How does a small helical protein grip a surface that mixes greasy side chains with charged and polar ones? Covering the first sheds water favorably, while covering the others can be costly unless they find new partners. That is the problem at this site on a type II toxin-antitoxin system RelE/ParE family toxin from Sphingomonadales.

Target sequence: MASVIWRQEALDELDAIIVYIKGFDPSAAVKTGGRLIALGQSLVDFPRRGRPMGDGLRELTSVPPYIIRYHVVDEAVHILSVRHGARLLD

Starting binder, 88 residues: SAIQEMLGIIDEAERKLSKAKTTEEKIITFSPAIILLKALAELINAEQAKEILEKVQKLMGKYPKAAKNPNVQKLFNQLKSMLEKQMQ

Here is the predicted structure of the unmutated complex.
């Protein structure tokens, strides 16, 4: 069972996503934010479930259009970023 | 309703905090909960805003090491400001 650590940049990005959606639909902001948090926390049980991206990075993509990038170090999951897929570019 | 969603967020955070074993686990419980509460803060009335602020302050008081974390404090101060605006 892994610990899940949200790096500060990832928390700032999550907050910014929620603020952005809130400008359109506050209820949708909470639902999307909740789904992203739950997705990241699911790595407690399955730390390697995300798609490998090279250099130890993995991605979770099941809350489109947002992508969570993380890596696993010493039985800990470090969530590094939460970004809109279109903004990650090639 | 907005108030029921906010109370649910606090209840889930309290449940997770009671099971958390480390200060880091408590910090990563507080931070997302406060972010979600901020999303709904402007949708509640003055009495509801007072109730939410009191509940969050009480919960943070139970876990002072985690609550003192600078990032938790930053998020809390943002939420507090939003809720106090609703009380005016």
């Amino acid at each position: 069972m892994a610990s899940v650590i949200w790096r500060q940049e990832a928390l700032d990005e999550l907050d910014a996503i929620i603020v952005y959606i809130k400008g359109f639909d506050p209820s949708a902001a909470v639902k999307t934010g909740g789904r992203l948090i739950a997705l990241g926390q699911s790595l407690v049980d399955f730390p390697r479930r995300g798609r490998p991206m090279g250099d130890g990075l993995r991605e979770l993509t099941s809350v489109p259009p947002y992508i969570i990038r993380y890596h696993v170090v010493d039985e800990a999951v470090h969530i590094l970023s939460v970004r809109h897929g279109a903004r990650l570019l090639d | 309703s907005a108030i029921q969603e906010m109370l649910g967020i606090i209840d889930e955070a309290e449940r997770k905090l009671s099971k958390a074993k480390t200060t880091e686990e408590k910090i990563i419980t507080f931070s997302p909960a406060i972010i979600l509460l901020k999303a709904l803060a402007e949708l509640i009335n003055a009495e509801q805003a007072k109730e939410i602020l009191e509940k969050v302050q009480k919960l943070m008081g139970k876990y002072p090491k985690a609550a003192k974390n600078p990032n938790v404090q930053k998020l809390f101060n943002q939420l507090k400001s939003m809720l106090e605006k609703q009380m005016q």

All structures here, and all verdicts on whether binding rises, falls or holds, are computed rather than measured. Each variant is compared with the parent sequence, the best design so far, and mutations are always in the binder.

## Variant 1

Is A39E + N71H bad news for binding?

Result: Yes, predicted binding suffers greatly. In the parent, Ala39 on helix 2 grazes target Ile18, Lys22 and Val30, while Asn71 on helix 5 hydrogen-bonds to target Gln8. The variant cannot be placed reliably on the target. Glutamate may be too large and charged for alanine's niche, but either mutation could be responsible.

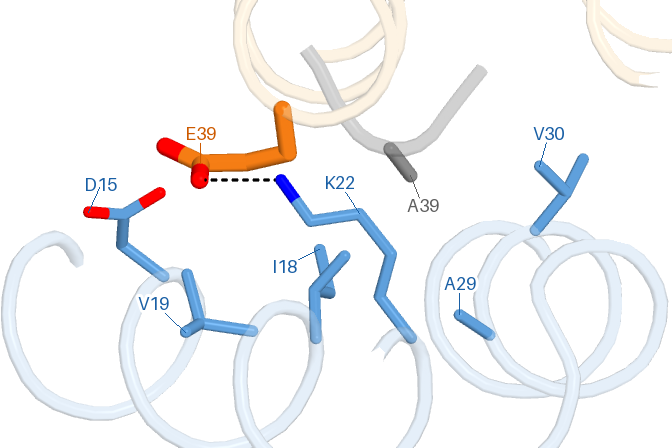
A39E, with the old side chain gray, the new one orange and target residues, including Ile18, Lys22 and Val30, blue. Here and below, any dashes link polar atoms that lie close in one sampled model; the description keeps to bonds found in a majority of the models.

## Variant 2

Does I28Y + N71Y help or hurt?

Result: It is predicted to help. Ile28 on helix 2 only brushes the target, whereas Tyr28 rests against target Ile5 and Trp6 and makes a backbone hydrogen bond with Gln41. Tyr71 reaches beyond target Gln8 to Leu11 and Asp12, hydrogen-bonding to the aspartate. Wider coverage at either position may explain the gain, and both tyrosines enter the parent sequence.

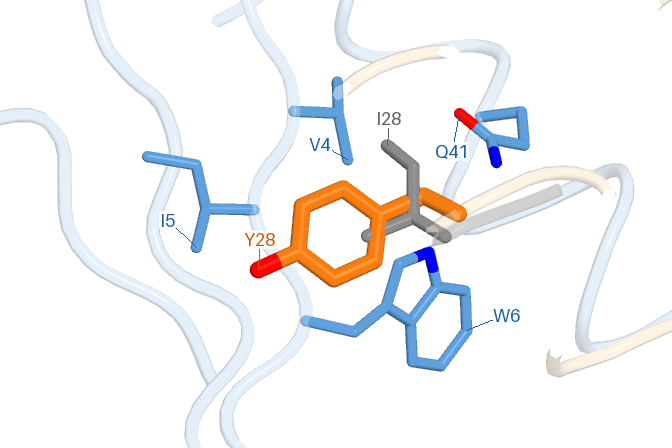
I28Y beside target Val4, Ile5, Trp6 and Gln41.

## Variant 3

Does I35H enhance binding to the target?

Result: No, it sharply reduces predicted binding. Ile35 lies against target Leu11 and Asp15. Histidine keeps these neighbors and adds a hydrogen bond to Asp15, but the binder sits differently, suggesting that the polar ring fits the original arrangement poorly.

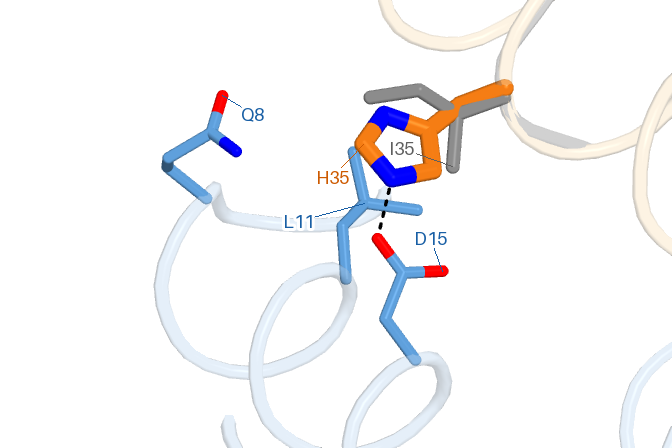
I35H near target Gln8, Leu11 and Asp15, with the old binder overlaid on the new pose.

## Variant 4

Does binding get worse or better with Y28Q + Y71Q?

Result: Better, by prediction. Gln28 keeps the contacts with target Ile5 and Trp6 and hydrogen-bonds to the Trp6 backbone in place of the Gln41 link. An amide is a natural partner for a strand's backbone. Gln71 gives up target Asp12, stays against Leu11 and hydrogen-bonds to Gln8. Both glutamines carry forward, though this comparison cannot divide the credit.

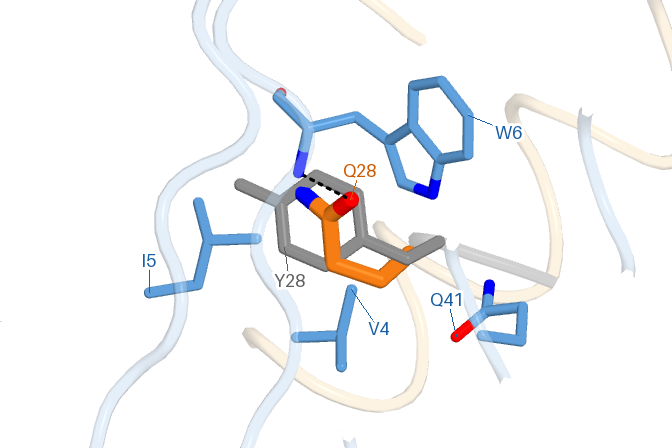
Y28Q beside target Val4, Ile5, Trp6 and Gln41.

## Variant 5

Should L40F be considered a gain-of-binding variant?

Result: No, it is predicted to lose binding. Phenylalanine meets target Val30 just as leucine does, so its bulk finds no new partner. Elsewhere, binder Gln71 loses its hydrogen bond to target Gln8, perhaps because the ring nudges the interface.

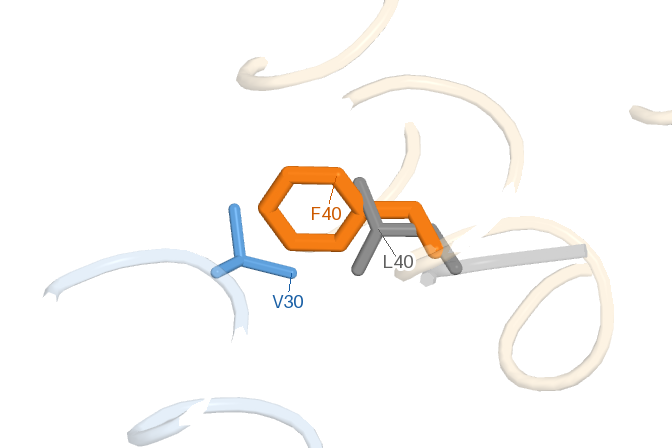
L40F next to target Val30.

## Variant 6

Is I35V + Q71V bad news for binding?

Result: No, the prediction is neutral. Ile35 touches target Leu11 and Leu14 in this parent, and valine keeps only Leu14. Val71 still meets target Gln8 but loses the hydrogen bond and Leu11, while binder Gln28 slips off target Trp6. The contacts do not explain why these losses cost so little. Neither valine is kept.

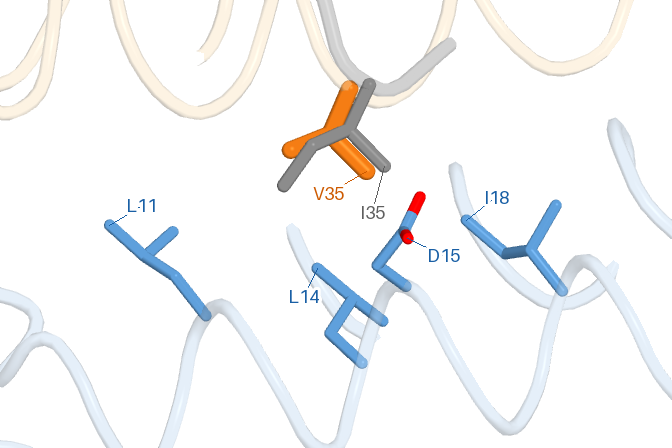
I35V among target Leu11, Leu14, Asp15 and Ile18.

## Variant 7

Does E24M help or hurt?

Result: Neither, as computed. Glu24 leans on target Ile5, which methionine hardly reaches, while binder Ile35 picks up target Ile18. The greasier side chain appears to find little to cover, and Glu24 stays.

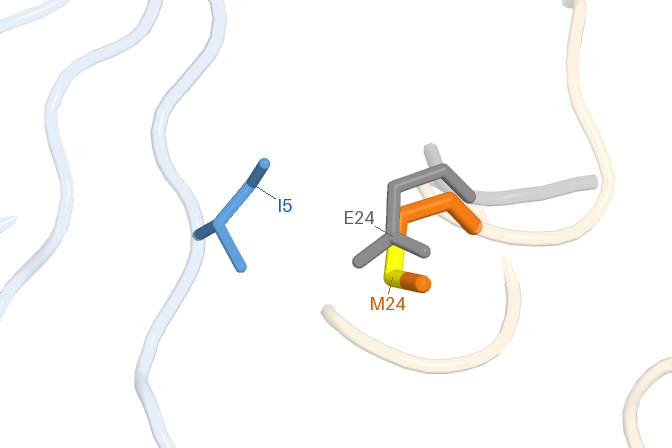
E24M next to target Ile5.

## Variant 8

Does I35H enhance binding now that the parent carries Gln28 and Gln71?

Result: No, it reduces predicted binding here too. Histidine keeps target Leu11, trades Leu14 for a hydrogen bond to Asp15, and again shifts the binder's placement. A loss in both backgrounds suggests that this bond cannot replace isoleucine's nonpolar fit.

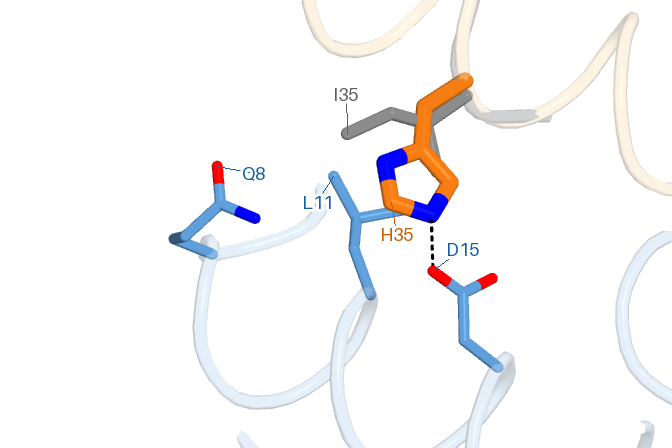
I35H near target Gln8, Leu11 and Asp15, with the old binder superimposed on the new pose.

## Variant 9

Is binding worse or better with K38Y?

Result: Neither, according to the prediction. Lys38 forms a salt bridge with target Asp15, whereas tyrosine lies against Val19 and Lys22. New contacts elsewhere may offset the lost bridge: binder Ile35 meets target Ile18, binder Leu75 meets target Asp15, and binder Gln71 hydrogen-bonds to target Asp12. The parent keeps Lys38.

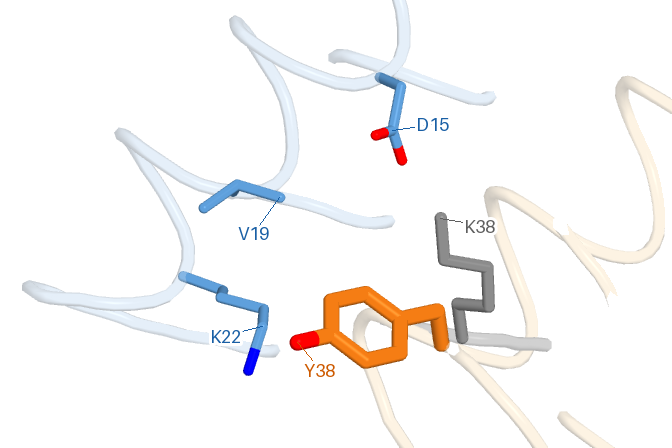
K38Y with target Asp15, Val19 and Lys22.

## Variant 10

Does Q71Y count as a gain-of-binding variant?

Result: Yes, it gains predicted binding. Tyrosine gives up glutamine's hydrogen bond to target Gln8 but spans Gln8, Leu11 and Asp12, hydrogen-bonding to the aspartate's side chain and backbone. A ring tipped with a hydroxyl seems well suited to this mixed patch. This new parent sequence differs from variant 2 only at position 28, so glutamine also outperforms tyrosine there.

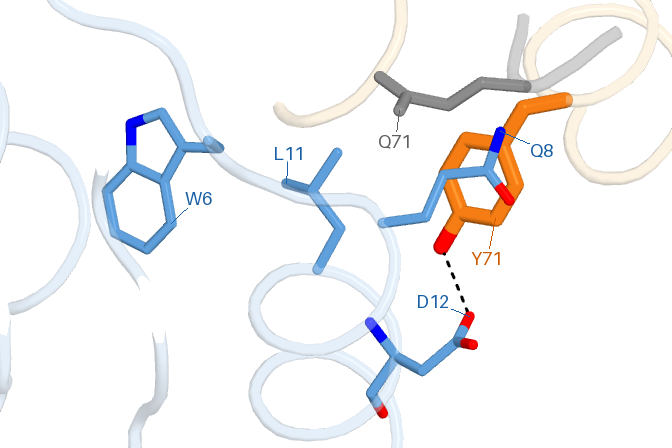
Q71Y with target Trp6, Gln8, Leu11 and Asp12.

## Variant 11

Is I35S + L43F bad news for binding?

Result: Yes, modelled binding suffers. Ser35 hydrogen-bonds to target Asp15 but loses isoleucine's contact with Leu11, while Phe43 sits on target Pro26 as leucine does. Added contacts from binder Leu36, Ala39 and Leu40 do not compensate. A polar residue at 35 is the likelier cause, given the histidine variants, but Phe43 may contribute.

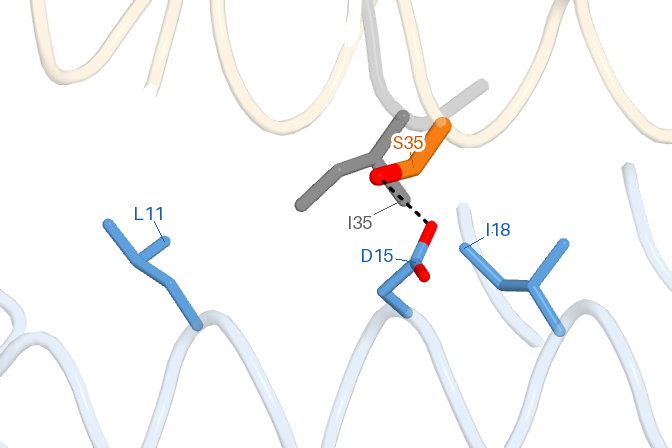
I35S near target Leu11, Asp15 and Ile18.

## Variant 12

Does Y71V help or hurt?

Result: It hurts predicted binding. Valine touches only target Gln8, giving up Leu11 and the hydrogen bonds to Asp12. Binder Ser31 gains target Leu11, but binder Ile35 loses target Asp15. Valine presumably lacks the reach and polar tip that tyrosine uses here.

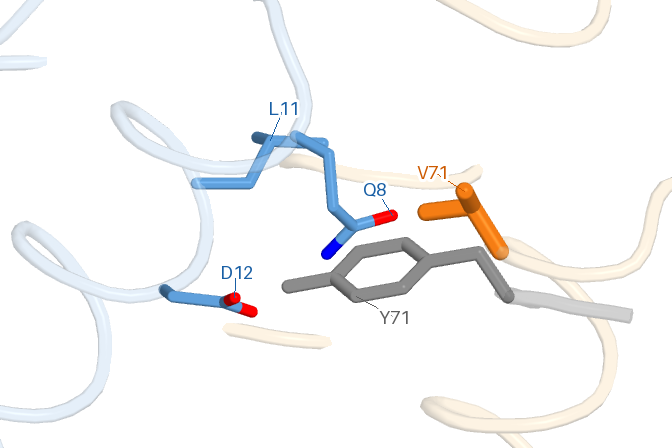
Y71V with target Gln8, Leu11 and Asp12.

## Variant 13

Does P32V + L36K enhance binding?

Result: No, computed binding falls. Val32 meets target Ile37 as proline does. Lys36 also keeps Ile37 but loses leucine's contact with target Gly33, while binder Lys38 gains a backbone hydrogen bond with target Lys22. A charge on this nonpolar patch is a plausible cost, although neither mutation is tested alone.

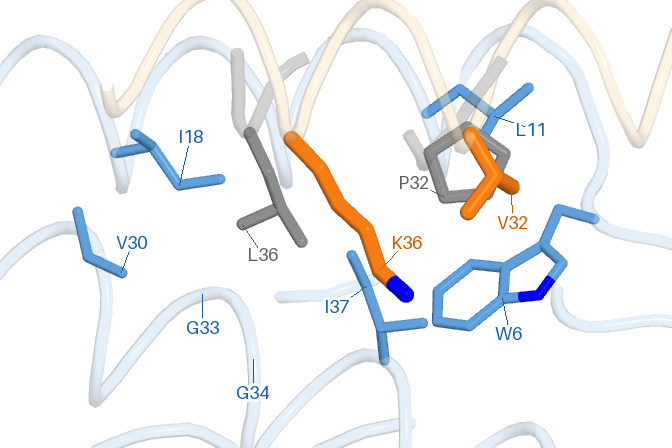
P32V + L36K near target residues including Val30, Gly33, Gly34 and Ile37.

## Variant 14

Does binding get worse or better with A39K + E42G?

Result: Far worse, by prediction. The binder settles differently, with Lys39 exchanging alanine's glancing contacts for packing against target Leu14, Asp15 and Ile18 and a salt bridge to Asp15. Gly42 loses glutamate's salt bridge to target Lys22 and makes no lasting contact. Crowding at 39, the lost bridge and glycine's tendency to loosen helices could all contribute.

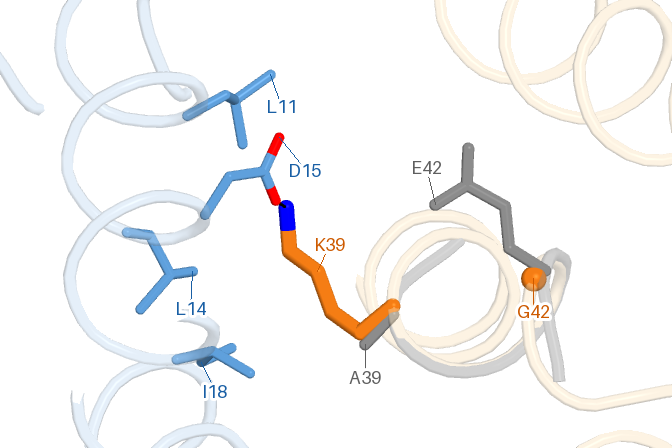
A39K + E42G with target Leu11, Leu14, Asp15 and Ile18, the old binder overlaid on the new pose.

## Variant 15

Should Q28I + A39D be considered a gain-of-binding variant?

Result: No, predicted binding drops steeply, and no dependable bound arrangement emerges. Isoleucine lacks the amide that Gln28 offers the target Trp6 backbone, and Asp39 would bring a charge near target Ile18 and Val30. The starting binder docks with Ile28, so suspicion falls more on aspartate.

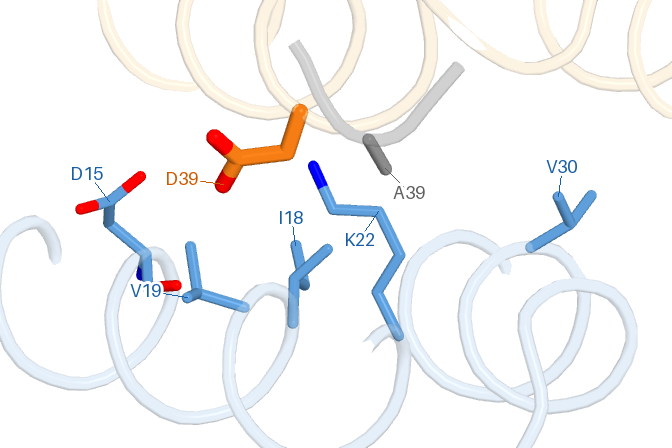
A39D among target Asp15, Ile18, Val19, Lys22 and Val30.

## Variant 16

Is Q28I + Y71K bad news for binding?

Result: Yes, binding is expected to suffer badly. Ile28 loses the hydrogen bond to target Trp6 and only skims Val4, Ile5 and Gln41. Lys71 retains target Gln8 but loses Leu11 and, despite its charge, forms no salt bridge with Asp12. Weakening both sites together probably explains the large drop.

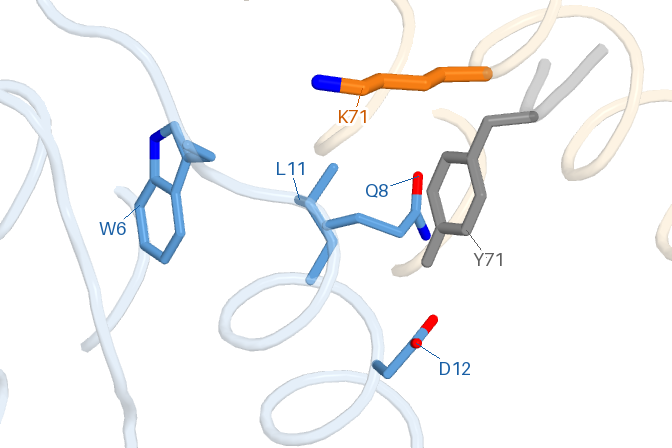
Y71K with target Trp6, Gln8, Leu11 and Asp12.

## What does this target want from a binder?

The best design is variant 10: SAIQEMLGIIDEAERKLSKAKTTEEKIQTFSPAIILLKALAELINAEQAKEILEKVQKLMGKYPKAAKNPYVQKLFNQLKSMLEKQMQ

It differs from the start by I28Q + N71Y, is predicted to bind far better, and has a confidently modelled interface.

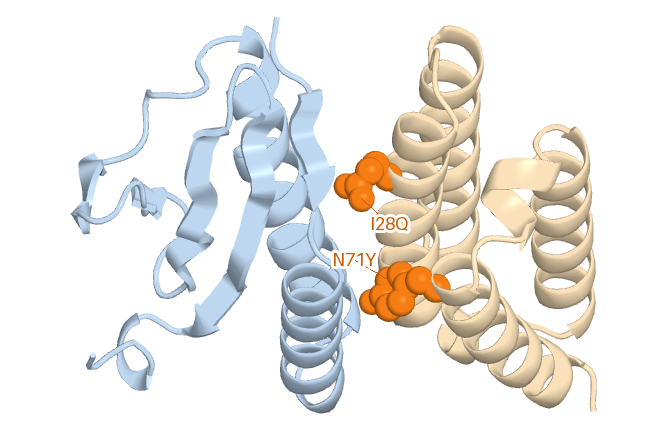
The final complex, with the target pale blue, the binder pale orange and the side chains changed by I28Q + N71Y as orange spheres.

The predictions favor side chains that both pack and hydrogen-bond at binder positions 28 and 71: glutamine against the target strand at Ile5 and Trp6, and tyrosine across target Gln8, Leu11 and Asp12.

Along helix 2, the favored design keeps a nonpolar face, with Pro32 and Leu36 on target Ile37, Ile35 on target Leu11, Leu40 on target Val30 and Leu43 on target Pro26. Binder Lys38 and Glu42 pair with target Asp15 and Lys22 respectively, though tyrosine serves about as well at 38.

The predictions disfavor histidine at 35, phenylalanine at 40 and valine in place of Tyr71. On the weaker evidence of paired mutations, they also argue against serine at 35, lysine at 36 or 71, glycine at 42 and, especially, a larger, charged residue in place of Ala39. An added hydrogen bond or salt bridge appears to be a poor trade when it disturbs the surrounding fit.